# Binder variants against a bacterial thioesterase domain-containing protein

Target, a bacterial thioesterase domain-containing protein: MAEDIKFRHTMPVQIRFSDVDQFGHMNNSVYFSLYDLAKTTYIKDVFGSADWSKLAIVVANINANFFMPVFFSDHLVIETAVVHLGHKSFTLLQRAVTTDTHEVKCECRTVMVGYDLATKEPKLISEDYKKAICRYEEKTLEELSKG

Starting minibinder: DLPEPPEVFGMSFKESIDDFKQAVEEESSKYKNFIIIFYDEKGKILFKYDSKDGKIYYRDKNGKFYEYKN

All structures and binding outcomes described here are computed predictions, not measurements.

## Trial 1: E to I at position 15

With this swap, the binder is predicted to underperform the starting design, which remains the template. Binder E15, in the first helix, rests against target F23. The variant cannot be placed reliably, so contacts do not explain why isoleucine fares worse.

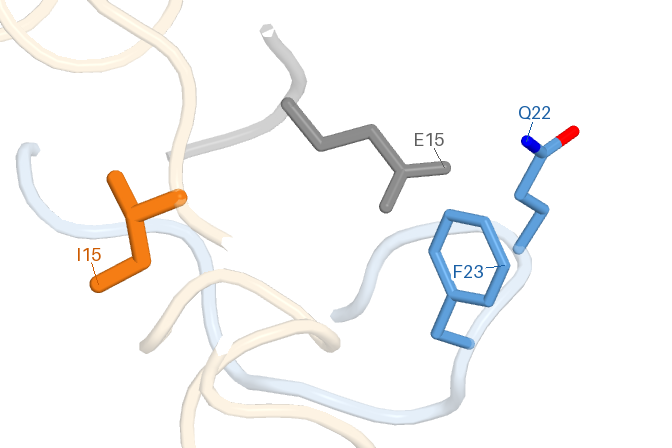
E to I at position 15, overlaid on the template pose near target Q22 and F23, with the old side chain gray, the new one orange and target residues blue. Dashes in these pictures mark polar contacts in a single prediction; the text counts only contacts that most of the models share.

## Trial 2: M to S at position 11, N to T at 33, F to L at 34

This set is classed as affinity-reducing in the prediction. In the template, binder M11 touches target H25, binder N33 hydrogen-bonds to the backbone of target A60, and binder F34 meets target I62. The replacements may lack that reach, but their placement is uncertain.

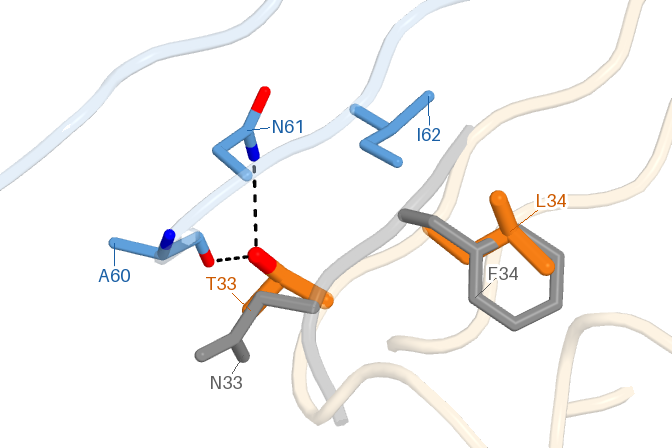
N to T at position 33 and F to L at 34, near target A60, N61 and I62.

## Trial 3: F to L at position 9, M to T at 11, F to W at 34

Here the swaps sharply lower predicted binding. The template's loop residues F9 and M11 cover target F67, M68, P69 and H25. Smaller loop side chains may lose packing, or tryptophan may crowd target I62; no dependable pose settles the question.

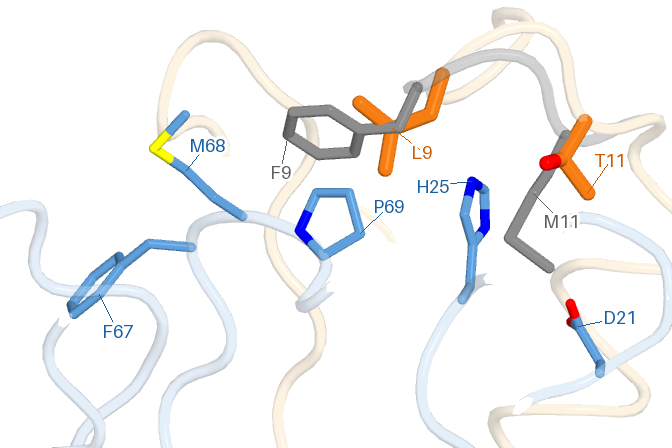
F to L at position 9 and M to T at 11, overlaid on the template pose near target H25, F67, M68 and P69.

## Trial 4: Y to F at position 31

The computed change in binding for this swap is a decrease. Binder Y31 lies against target V59 and I62 and hydrogen-bonds to target D36. Phenylalanine lacks only the hydroxyl, which suggests that this bond matters, although the variant's pose is unresolved.

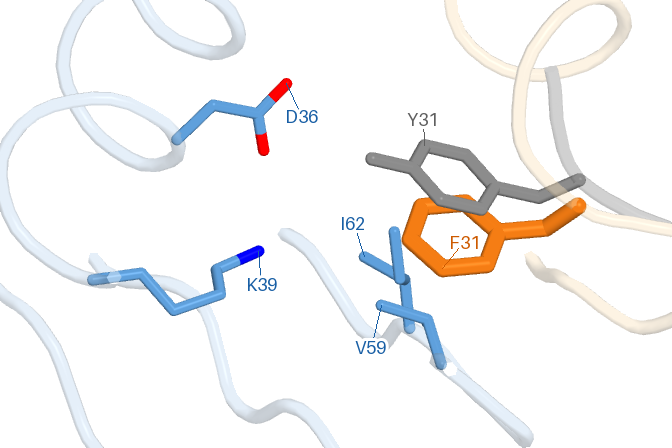
Y to F at position 31, overlaid on the template pose near target D36, V59 and I62.

## Trial 5: D to S at position 19, I to V at 37, Y to S at 39

Under these swaps, the interface is expected to weaken. Binder D19 sits near the like-charged target D21, while binder I37 and Y39 pair through their backbones with the target strand at A64 and F66. Any relief of repulsion appears outweighed, though no reliable pose shows how.

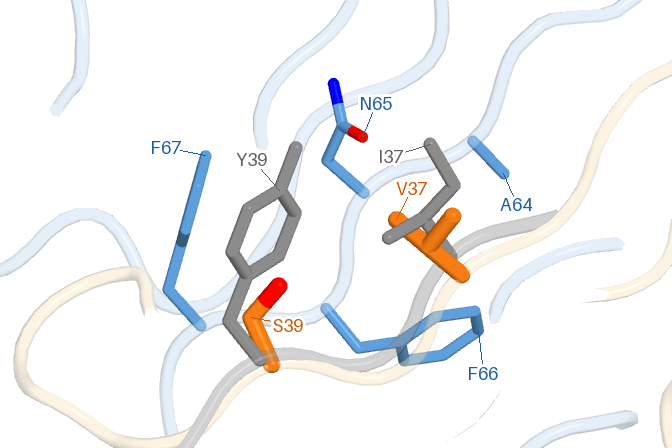
Y to S at position 39 and I to V at 37, overlaid on the template pose along target A64 to F67.

## Trial 6: Y to S at position 39

Assessed alone, this swap yields a binder predicted to underperform the template. Binder Y39 lies against target N65 and F67 and hydrogen-bonds to the former. Serine is probably too small to cover this surface, though its position is uncertain.

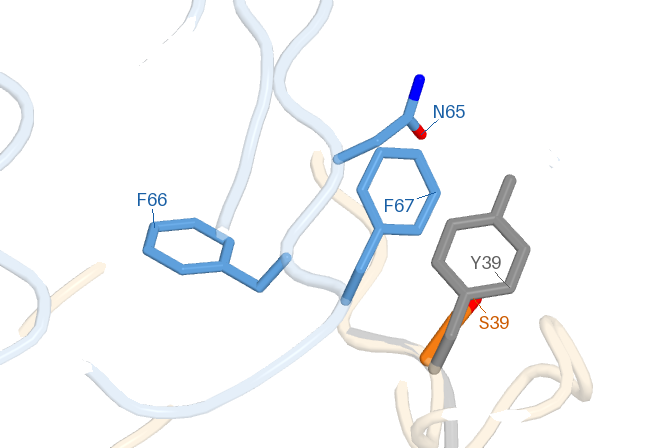
Y to S at position 39, overlaid on the template pose near target N65, F66 and F67.

## Trial 7: E to M at position 27

The prediction classes this swap as strongly affinity-enhancing, and the variant becomes the template. Binder E27 touches target F32, whereas methionine also reaches target I62. A flexible nonpolar chain plausibly suits this hydrophobic patch between the target's helix and strand better than a carboxylate, which is costly to bury.

Elsewhere, binder D19 trades its proximity to target D21 for a hydrogen bond to target N28. Binder M11 and E26 gain packing with target F23 and F32, respectively, while binder F9 loses target F67.

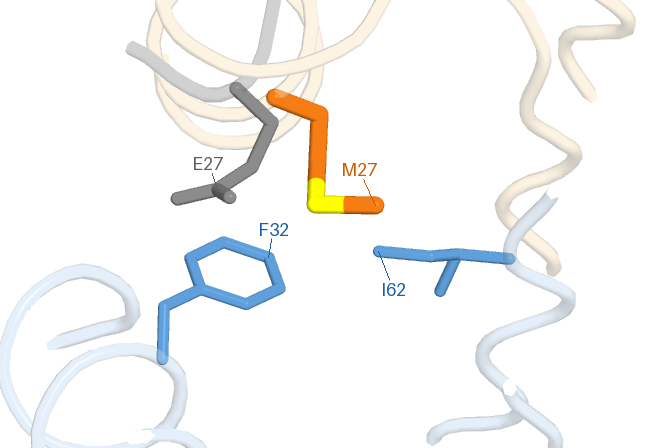
E to M at position 27, beside target F32 and I62.

## Trial 8: V to Y at position 8, E to Y at 26, I to N at 37

Here the swaps raise predicted binding, and all enter the template. Binder Y8 grazes target P69, where valine has no steady contact. On the binder helix, Y26 lies against target F32 and S33, where glutamate meets target S29 and F32. Binder N37 keeps the strand pairing and adds a hydrogen bond to target N65. Aromatic packing and amide pairing may both help, but their effects are not separated.

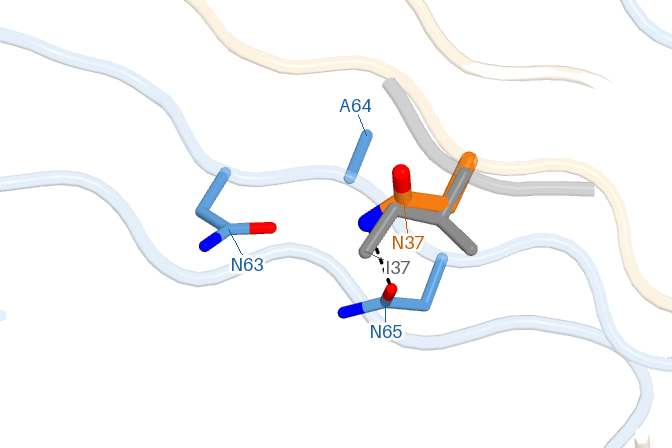
I to N at position 37, beside target N63, A64 and N65.

## Trial 9: F to R at position 9, Q to I at 22, Y to L at 39

The computed change in binding is a large decrease. Binder R9 retains packing with target M68 and P69 and bonds to the backbone of target F67, while binder position 22 still only brushes target S29. Binder L39 loses both packing and hydrogen bonding with target N65. That loss, or the new charge beside a nonpolar loop, may be responsible.

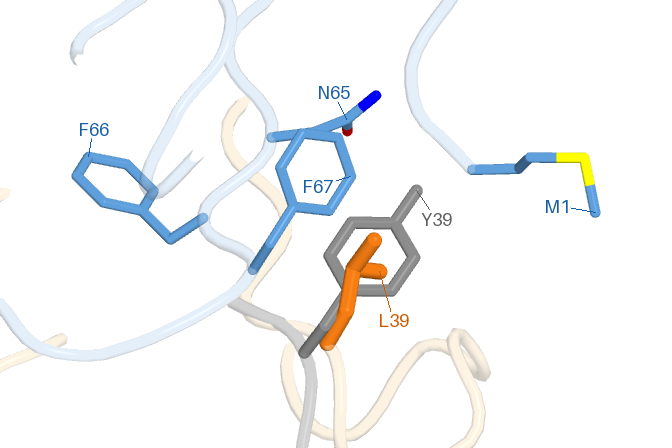
Y to L at position 39, near target N65, F66 and F67.

## Trial 10: M to L at position 27

Under this swap, the interface is expected to be about as strong as before, and the template keeps M27. Leucine holds target F32 but no longer reaches target I62. This suggests that nonpolar character at this position matters more than the extra reach.

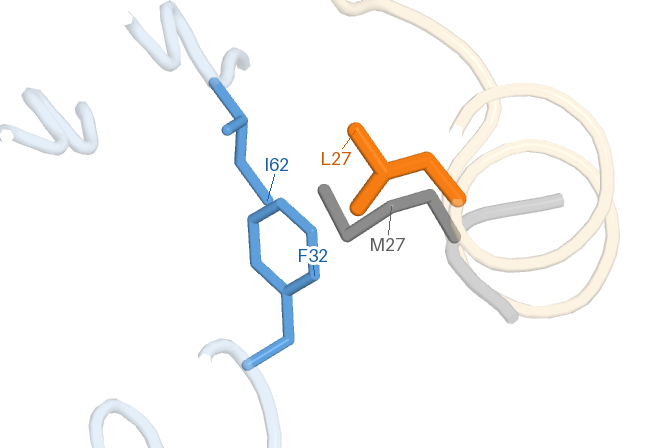
M to L at position 27, beside target F32 and I62.

## Trial 11: A to S at position 23, M to Q at 27, D to G at 40

This binder is predicted to underperform the template. Binder S23 gains a hydrogen bond to the backbone of target S29, but binder Q27 loses target I62, and binder Y39 loses its bond to target N65. Binder position 40 skims target F67 either way. A polar amide against target F32 is a plausible cost, though it is not isolated.

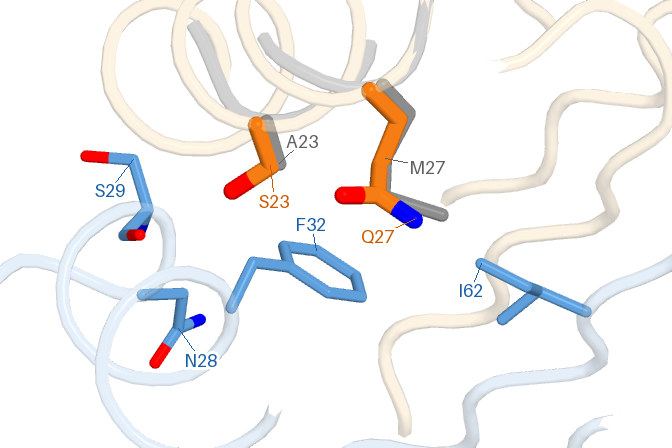
A to S at position 23 and M to Q at 27, near target N28, S29, F32 and I62.

## Trial 12: Q to S at position 22, F to Y at 34, Y to M at 39

The predicted classification is affinity-reducing. Binder S22 and Y34 keep their predecessors' contacts with target S29 and I62, respectively. Binder M39 still lies along target N65 to F67, but without the hydrogen bond to N65. The missing tyrosine, or the added hydroxyl near nonpolar target I62, may contribute.

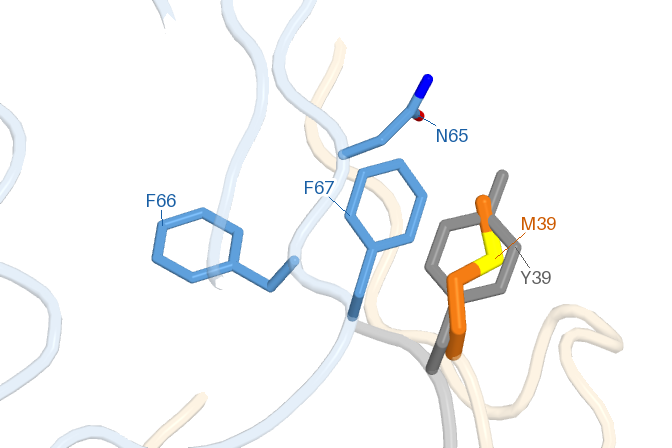
Y to M at position 39, beside target N65, F66 and F67.

## Trial 13: D to N at position 19, Q to K at 22, F to Q at 38

Here the swaps keep predicted binding roughly steady, and the template is unchanged. Binder N19 retains the bond to the backbone of target N28 but loses the one to its side chain. Binder Q38 now bonds to that residue, perhaps compensating, and still touches target F66. Binder K22 stays at the margin, by target S29.

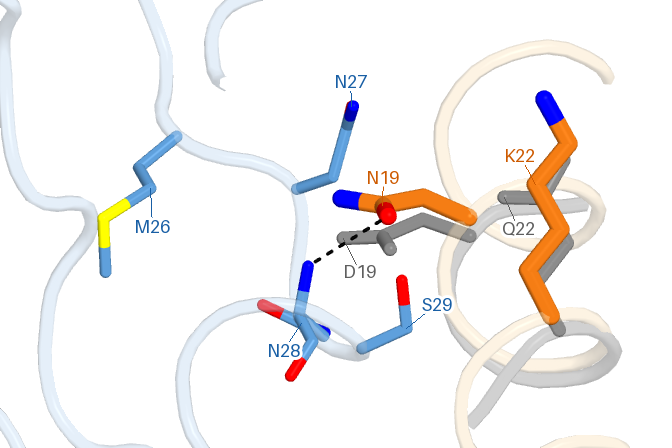
D to N at position 19 and Q to K at 22, near target N27, N28 and S29.

## Trial 14: F to R at position 9, Q to D at 22, Y to F at 39

Modelled binding shows a decrease. Binder R9 still meets target M68 and P69, and binder D22 has no steady partner. Binder F39 preserves the ring's packing but cannot hydrogen-bond to the side chain of target N65. The lost hydroxyl and either new charge are all possible causes.

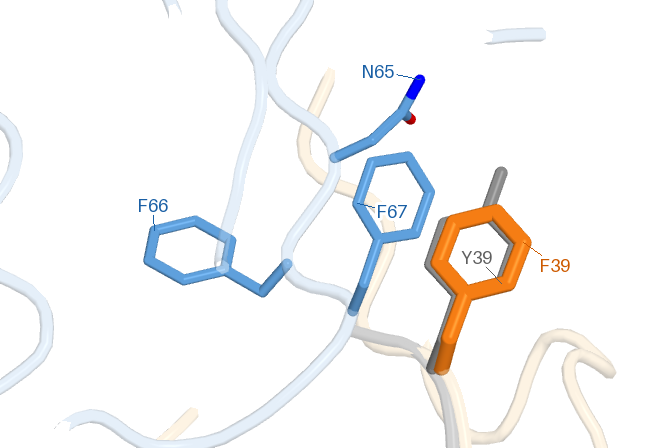
Y to F at position 39, beside target N65, F66 and F67.

## Trial 15: Y to T at position 8, F to W at 9, Q to M at 22

Under these swaps, the interface is expected to become neither stronger nor weaker, and none is kept. Binder T8 gives up a faint contact with target P69, and binder M22 remains peripheral. Binder W9 still covers target M68 and P69 and adds a backbone hydrogen bond with target H25, suggesting room for a larger aromatic ring.

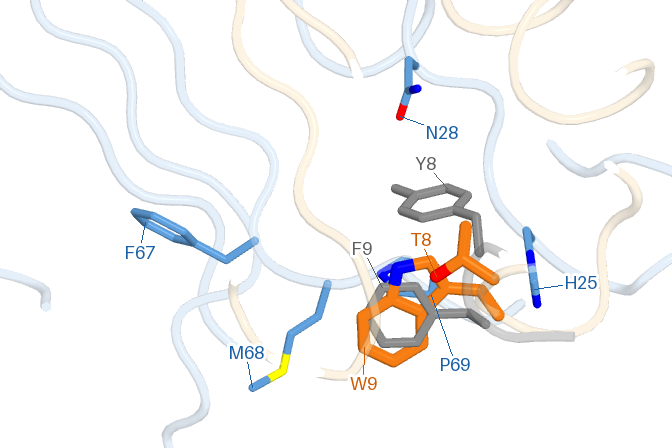
F to W at position 9 and Y to T at 8, near target H25, F67, M68 and P69.

## Trial 16: E to K at position 15, I to Q at 35, F to L at 38

This binder is predicted to outperform the template and replaces it. Binder K15 exchanges glutamate's contact with target F23 for a salt bridge to target D21. Binder Q35 hydrogen-bonds to target N61 and N63, where isoleucine merely rests on the latter. Binder L38 keeps target F66 but loses target N28.

Better charge and polar matching plausibly explain the gain. Binder Y39 loses its hydrogen bond to target N65, so that bond appears dispensable in this setting.

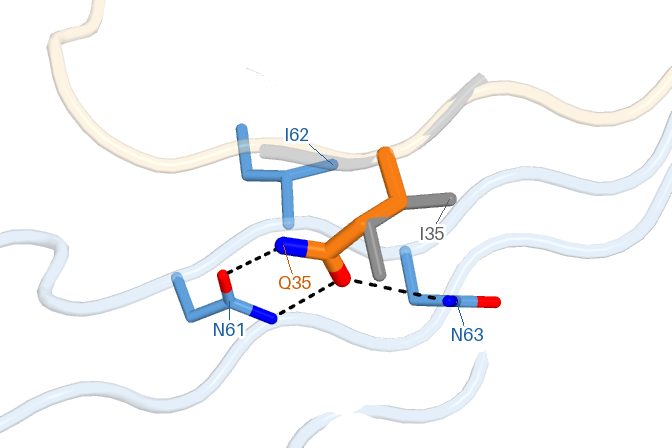
I to Q at position 35, beside target N61, I62 and N63.

## Trial 17: L to F at position 38

This reversal is classed as affinity-neutral in the prediction, and the template keeps L38. Phenylalanine regains target N28 while holding target F66, with no clear benefit. The preceding gain therefore probably comes from binder K15, Q35 or both.

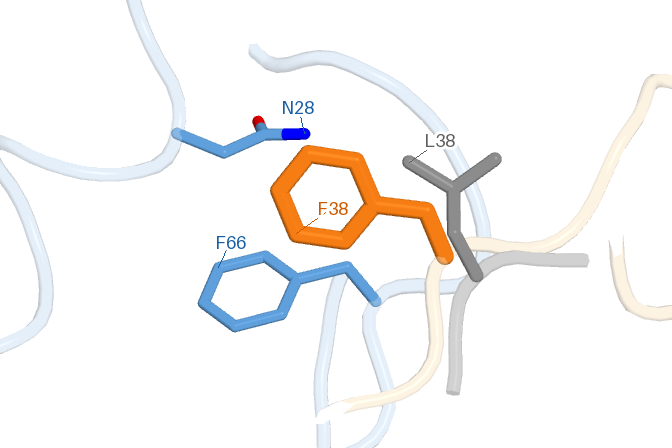
L to F at position 38, beside target N28 and F66.

## Trial 18: F to V at position 9, K to N at 15, Q to S at 35

Here the swaps lower predicted binding. Binder V9 loses target M68, binder N15 loses the salt bridge to target D21, and binder S35 bonds to target N63 but no longer N61. The smaller side chains seem to fall short of their partners, though their individual costs are unknown.

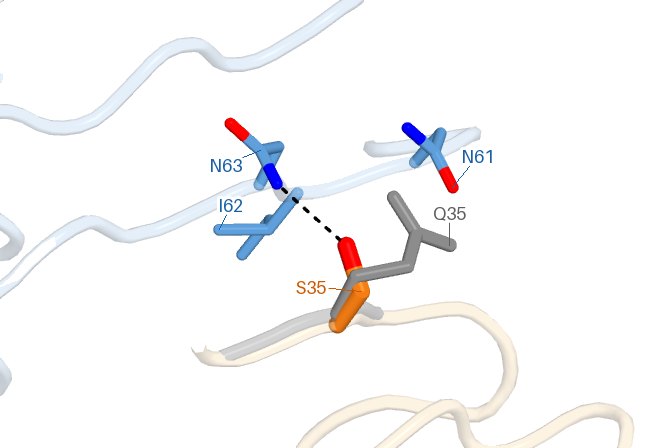
Q to S at position 35, beside target N61, I62 and N63.

## The resulting design and the target's preferences

The best design overall is that of trial 16, predicted to bind far better than the start. It carries the new residues Y8, K15, Y26, M27, Q35, N37 and L38.

Final sequence: DLPEPPEYFGMSFKKSIDDFKQAVEYMSSKYKNFQINLYDEKGKILFKYDSKDGKIYYRDKNGKFYEYKN

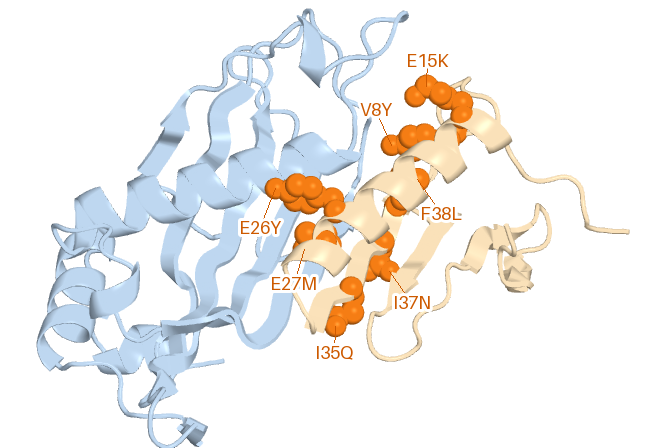
The final complex, with the target pale blue, the binder pale orange and side chains that differ from the start as orange spheres.

The predictions favor a binder strand, positions 33 to 39, paired with the target backbone at I62, A64 and F66. Its side chains alternate in character: amides at 35 and 37 meet target N61, N63 and N65, while nonpolar residues at 34, 36 and 38 cover target I62, F32 and F66. On the binder helix, the clearest preference is methionine or leucine at 27, against target F32. Tyrosine at 26 and a lysine at 15 facing target D21 are favored as parts of combined swaps. Binder K30 and Y31 engage target D36, and an aromatic residue at binder position 9 suits target M68 and P69. Binder positions 22 and 38 appear tolerant.

On the binder, the predictions disfavor glutamate at 27, isoleucine at 15, removal of the Y31 hydroxyl and serine at 39. With less certainty, since these swaps come in groups, they also argue against other replacements of Y39, changes to F34, glutamine at 27, and smaller or charged residues at 9.